# Fitting a nanobody to the helical face of a DUF2007 protein

This site posed a problem of mixed chemistry. Its helices presented leucine and isoleucine side chains among glutamates and lysines, so a binder had to cover nonpolar surface without stranding charged groups away from water. The target was a DUF2007 domain-containing protein from Prolixibacteraceae, possibly just one domain of it. All structures and binding effects described here were computed, and none was measured.

Target sequence: MEKDLVIVYSSDQDYQVQIAKELLDENEIESFTLNQHDSVIPTIGVIELYVNKKDQENAEKILKKLKN

Starting nanobody: QVQLQESGGGLVQPGGSLRLSCAASGLISGNFVMSWYRQAPGKERELVATTLKRPDLTQYADSVKGRFTISRDNAKNTVSLQMNSLKPEDTAVYYCNLYRLKNGKEYDYWGQGTQVTVSS

Predicted structure:
């Protein structure tokens, strides 16, 4: 059974993903992180932030308040 | 209805400092994101700094990082911008912004702006 998760944010900087996740949390939008990198090269990973599809539009609106 | 009033702008020499303040009045509840934007003549409004309700979580535009510090006082519903080492390119109208999204509704409040002019 697949969840309906969609990506709304990505960064290679941990603190930017932390800020994005906290911003979503402060606005009561549940989010999940996934670090996409090869285990051979762990320092090149991009961290992706996902939300339930039902929250996609709202998440995108609030995430516009962050530095791009 | 929320109203925002910025203060602290003015004329300053290059290398100088100013502290902007923004006071929110009216019914304020919930987790507002607080930000400073600026708009120079002929340019689009740009984000300068943002702070979450958790005030240790801050972001800055690259052009001001290390020179500007955003802070907020959740008890007083105020946000401030300490601007040090000011440069002529910092000349702009500075706007305070409060933003929240709840139950699909956006609460997006803007002040009228305060002029900052950096000139010798």
């Amino acid at each position: 059974m697949e969840k309906d998760l969609v990506i709304v944010y990505s960064s290679d900087q941990d603190y930017q993903v932390q800020i994005a996740k906290e911003l979503l949390d402060e606005n009561e939008i549940e989010s999940f992180t996934l670090n996409q990198h090869d285990s051979v090269i762990p320092t090149i990973g991009v961290i992706e932030l996902y939300v339930n599809k039902k929250d996609q539009e709202n998440a995108e609106k609030i995430l516009k308040k962050l530095k791009n | 209805q929320v109203q925002l009033q910025e203060s602290g702008g003015g004329l300053v020499q290059p290398g100088g400092s100013l502290r902007l303040s923004c006071a929110a009045s009216g019914l304020i509840s919930g987790n507002f994101v607080m930000s400073w934007y600026r708009q120079a003549p002929g340019k689009e409004r740009e984000l300068v700094a943002t702070t979450l309700k958790r005030p240790d979580l801050t972001q800055y535009a690259d052009s001001v990082k290390g020179r500007f510090t955003i802070s907020r006082d959740n008890a007083k519903n105020t946000v401030s911008l300490q601007m040090n080492s000011l440069k002529p390119e910092d000349t702009a109208v500075y706007y305070c912004n409060l933003y929240r999204l709840k139950n699909g509704k956006e609460y997006d409040y803007w002040g009228q702006g305060t002029q900052v002019t950096v000139s010798s």

Numbering runs sequentially along each chain, without an antibody numbering scheme. Each design was compared with the parent sequence, meaning the best one so far. Mutations always refer to the nanobody, whose binding loops are CDR1, CDR2 and CDR3.

## N31F, Y99W and E106W

With N31F, Y99W and E106W, predicted binding was far weaker. In the parent, CDR1's Asn31 had hydrogen-bonded to the target's Glu26 backbone, while in CDR3 Tyr99 lay against target Ile62 and Lys65, and Glu106 against target Lys61. The mutant could not be placed reliably, so crowding by the larger rings was only a possible explanation.

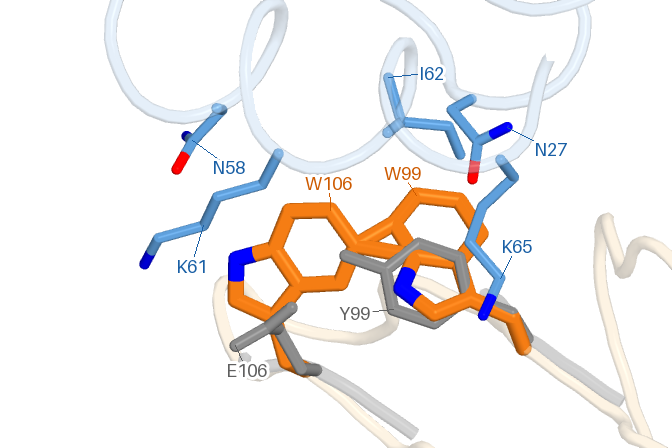
Y99W and E106W, overlaid on the parent's pose near target Lys61, Ile62 and Lys65, with old side chains gray, new ones orange and target residues blue. These views use one predicted model apiece and draw its polar contacts as dashes; a bond that most other predictions lack is treated as absent in the text.

## K53Y, P55G and L101M

The design carrying K53Y, P55G and L101M was superior by the score and became the parent. In CDR2, position 53 kept its backbone hydrogen bond to target Glu26, and position 55 still made no lasting contact. CDR3's Met101 preserved the leucine's contacts with target Asn27 and Asn58 and also reached Lys61 and Ile62. That reach may have helped, but the mutations' contributions could not be separated.

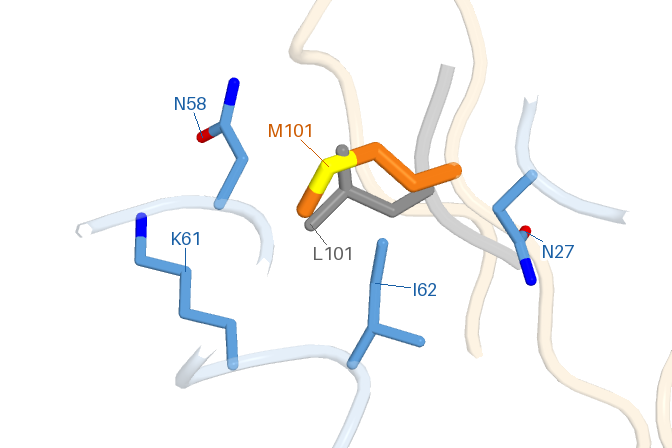
L101M beside target Asn27, Asn58, Lys61 and Ile62.

## V33T

V33T strengthened the modelled interaction and was carried forward. This CDR1 position rested on target Leu23 both before and after. Threonine has nearly valine's shape, with a hydroxyl replacing one methyl, and the contacts did not explain the gain.

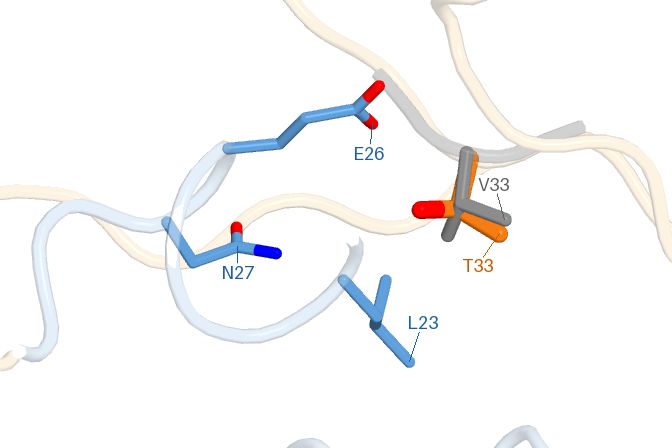
V33T near target Leu23, Glu26 and Asn27.

## R54N and M101Y

Combining R54N and M101Y gave a design predicted to bind much more weakly. CDR2's position 54 retained its backbone bond to target Glu26. Tyr101 added a hydrogen bond to target Asn58 but no longer touched Lys61, and the nanobody's Gln59 lost its bond to target Gln16. The rigid ring may have fitted less well than flexible methionine.

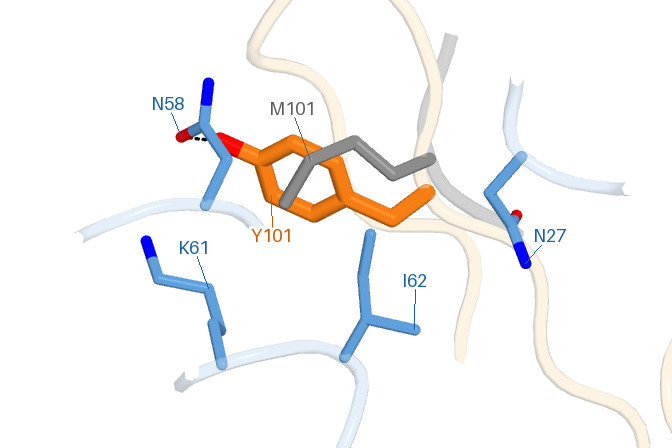
M101Y among target Asn27, Asn58, Lys61 and Ile62.

## T33G and D108N

T33G with D108N was far inferior by the score. Glycine left no side chain to meet target Leu23, and neutralizing CDR3's Asp108 removed its salt bridge to target Lys65. The nanobody's Leu52 also lost touch with target Ile19. Either the lost packing or the lost charge pair could have been responsible.

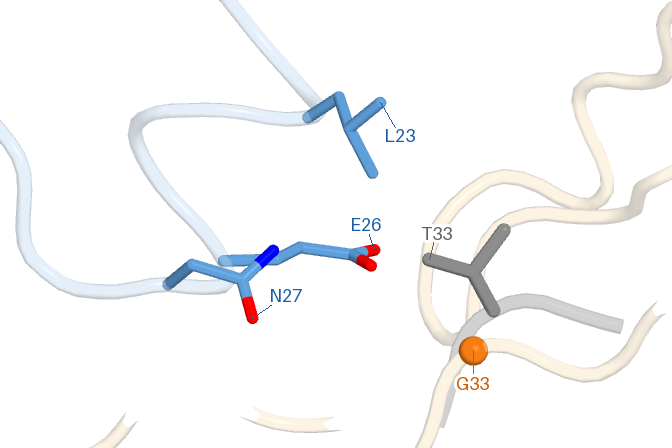
T33G near target Leu23, Glu26 and Asn27.

## R54N

R54N alone left predicted binding essentially unchanged, and the parent was retained. The bond to target Glu26 came from the backbone, which asparagine supplied equally well. This pointed to M101Y as the likely liability in the earlier pair.

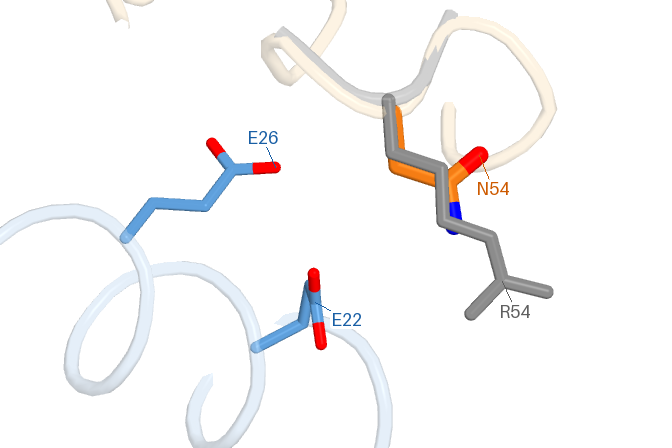
R54N beside target Glu22 and Glu26.

## N31K and T50I

With N31K and T50I, the nanobody was predicted to bind more tightly, and both mutations entered the parent sequence. Lys31 lay against target Glu26, which Asn31 had by then only grazed. In CDR2, Ile50 traded threonine's hydrogen bond to the target's Lys65 backbone for packing against Lys65 and Leu66. Framework Tyr37 gained a hydrogen bond to target Lys65, and the nanobody's Arg54 settled against target Glu22. A positive charge near glutamate and added nonpolar contact were both plausible benefits, though neither was isolated.

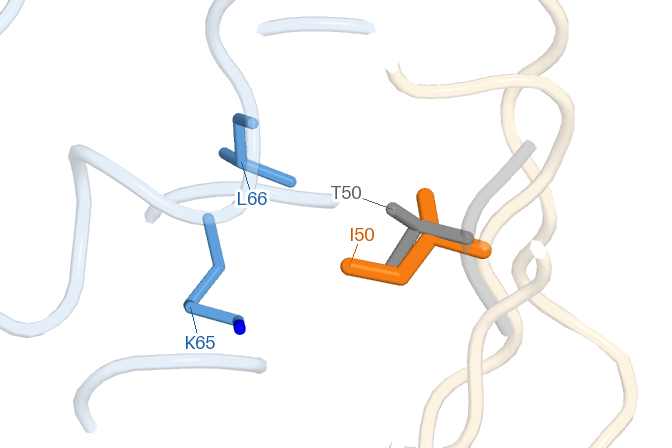
T50I beside target Lys65 and Leu66.

## Y53P and R100G

The modelled interaction became much weaker with Y53P and R100G. Proline has no amide hydrogen to donate, and Pro53 touched target Glu26 without the former backbone bond. CDR3's Arg100 had only brushed target Asn27 and Glu28, although glycine there could have loosened the loop. The contacts of Lys31 with target Glu26 and Tyr37 with target Lys65 also disappeared.

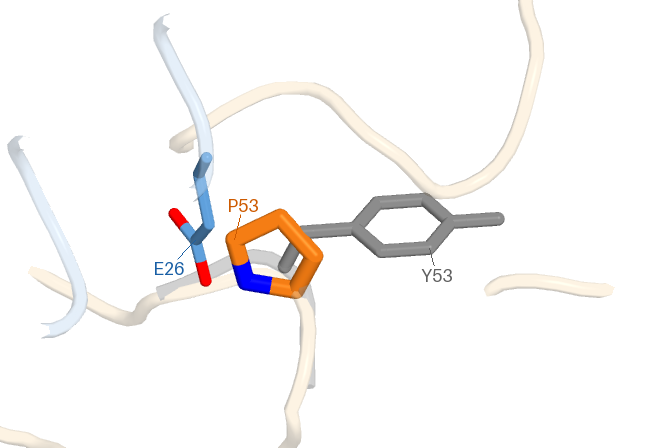
Y53P beside target Glu26.

## R54N with Lys31 and Ile50 present

On the updated parent, R54N scored about the same and was not adopted. Arg54 had now formed a salt bridge with target Glu22, which asparagine gave up while keeping the backbone bond to Glu26. The nanobody's Leu57 and Thr58 also lost contact with target Tyr15. These contacts apparently contributed little on balance.

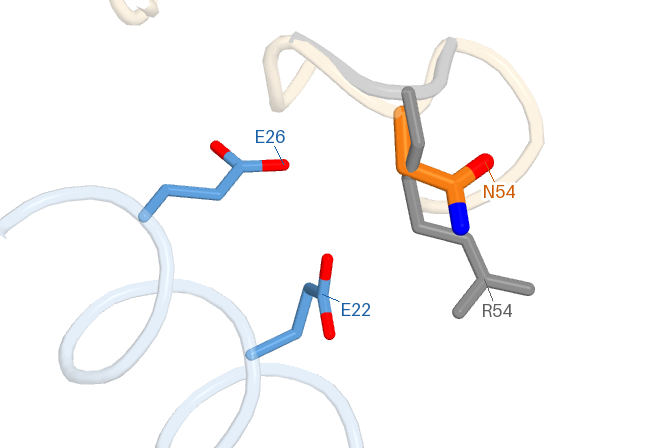
R54N next to target Glu22 and Glu26.

## Y53N

Y53N made no appreciable difference to predicted binding, so Tyr53 stayed. The backbone bond to target Glu26 survived removal of the ring, suggesting that the main chain did the work here.

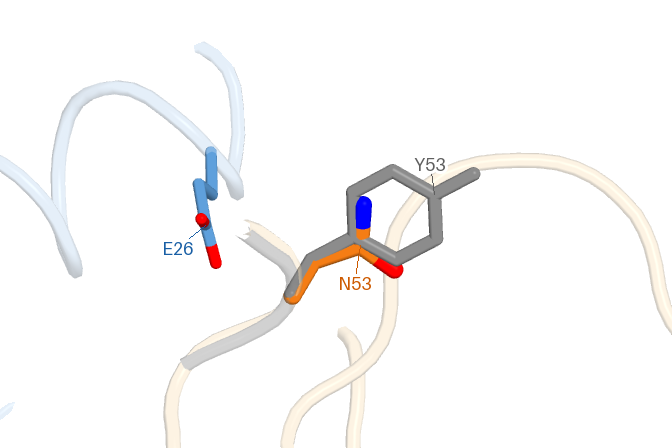
Y53N beside target Glu26.

## Y53F

Y53F was likewise level with the parent by the score and was set aside. Removing the hydroxyl left the bond to target Glu26 intact. Of the replacements tried for Tyr53, only proline had broken it.

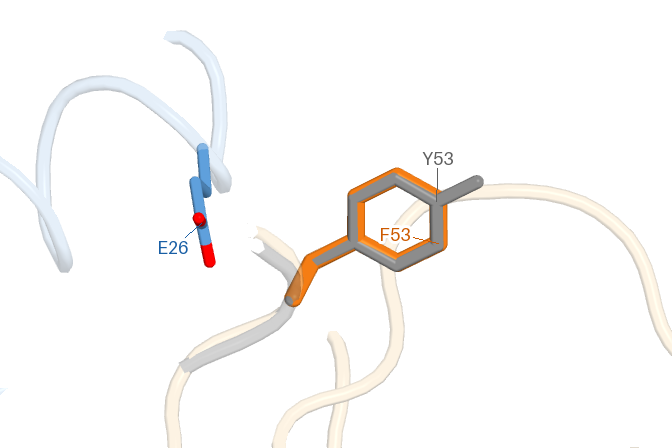
Y53F beside target Glu26.

## K31N, Y99Q and E106D

Predicted binding was much weaker after K31N, Y99Q and E106D. Asn31 lost contact with target Glu26. Gln99 still touched target Lys65 and hydrogen-bonded to Asn27, but let go of Ile62, while Asp106 formed a salt bridge with target Lys61. The new polar links may have been poor compensation for lost packing, since such groups must shed water to pair up.

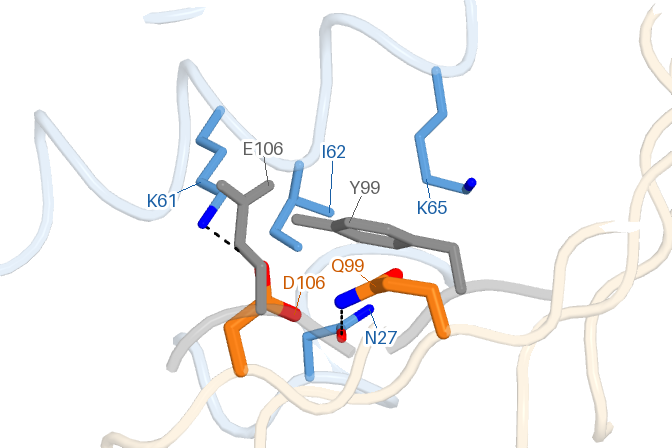
Y99Q and E106D near target Asn27, Lys61, Ile62 and Lys65.

## L52I

L52I weakened the modelled interaction. CDR2's Leu52 had covered target Ile19, Glu22 and Leu23, whereas isoleucine shifted from Ile19 toward Glu26. The nanobody's Leu57 also lost target Ile19, and Tyr37 lost its bond to target Lys65. Because the two residues are isomers, the cost probably came from shape, with isoleucine branching closer to the backbone.

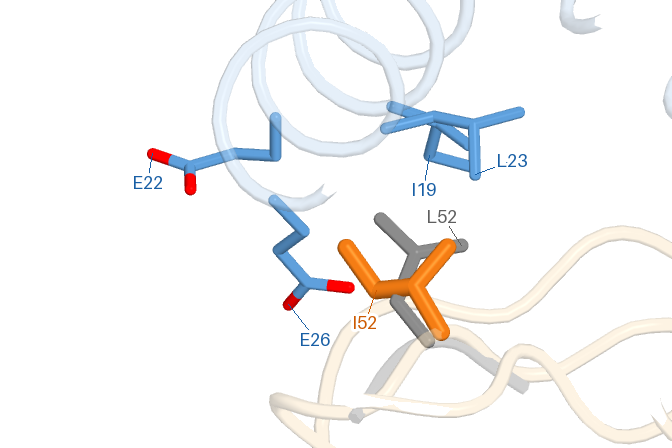
L52I among target Ile19, Glu22, Leu23 and Glu26.

## T33M, L57H and M101N

The design with T33M, L57H and M101N was inferior by the score. Met33 kept target Leu23 and extended to Lys65, which lost its contacts with the nanobody's Tyr37 and Ile50. CDR2's His57 held target Ile19 and Glu22 but gave up Tyr15 and Gln18, and the shorter Asn101 no longer reached target Asn58 or Lys61. Crowding and reduced nonpolar coverage were both possible causes.

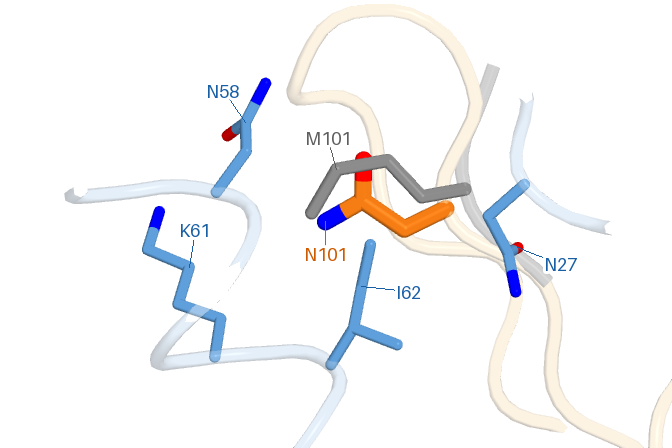
M101N near target Asn27, Asn58, Lys61 and Ile62.

## M101L

Reverting with M101L left the modelled interaction about as strong, and methionine was kept. Leucine now made the same contacts, including target Lys61 and Ile62, and neighboring Lys102 gained a salt bridge to target Glu28. Either aliphatic chain seemed to suit the position, which cast doubt on methionine as the source of the earlier gain.

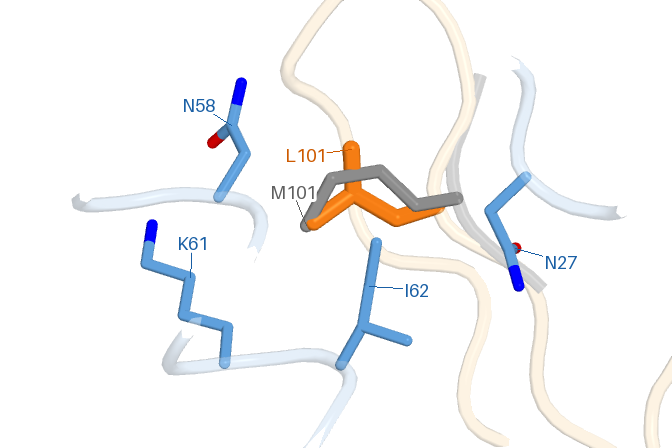
M101L among target Asn27, Asn58, Lys61 and Ile62.

## N97D

N97D produced no clear change in predicted binding and was not retained. At this CDR3 position, a hydrogen bond to target Lys65 became a salt bridge. That lysine already paired with the nanobody's Asp108, so another negative charge may have offered little.

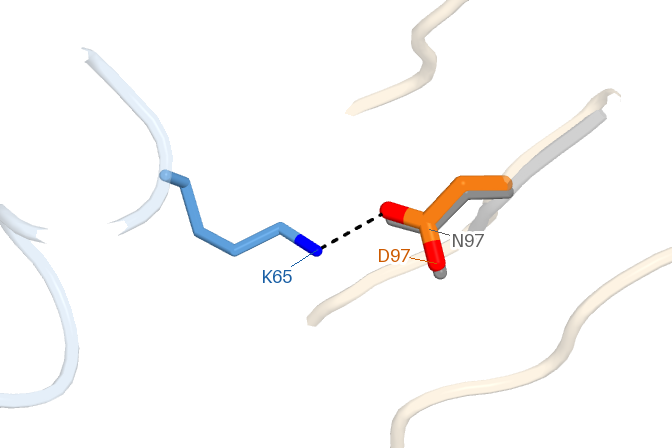
N97D beside target Lys65.

## What this target wants from a binder

The best design carried N31K, V33T, T50I, K53Y, P55G and L101M. It was far superior to the starting nanobody by the score, and its interface was predicted with confidence.

Final sequence: QVQLQESGGGLVQPGGSLRLSCAASGLISGKFTMSWYRQAPGKERELVAITLYRGDLTQYADSVKGRFTISRDNAKNTVSLQMNSLKPEDTAVYYCNLYRMKNGKEYDYWGQGTQVTVSS

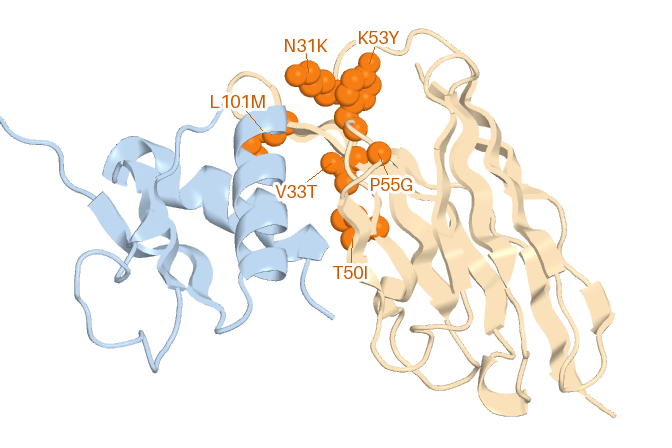
The final complex, with the target pale blue, the nanobody pale orange and side chains that differ from the start as orange spheres.

The predictions favored well-fitted packing along the helices. Leucine was preferred to isoleucine at nanobody position 52, over target Ile19 and Leu23, and threonine to valine at 33, also on Leu23. Methionine or leucine suited 101, beside target Asn58, Lys61 and Ile62. With support only from combined mutations, they also favored Ile50 on target Leu66, Leu57 along Tyr15 and Ile19, and Tyr99 on Ile62.

Among polar contacts, the favored models held target Glu26 through the backbone at nanobody positions 53 and 54, where side-chain identity mattered little, with Lys31 alongside. Target Lys65 was met by the nanobody's Tyr37, Asn97 and Asp108.

The predictions argued for avoiding proline at 53, glycine at 33, tyrosine at 101, replacement of Tyr99 and neutralization of Asp108, although each was tried only with other mutations. They gave no clear reward for extra salt bridges, and favored preserving the packing and backbone hydrogen bonds first.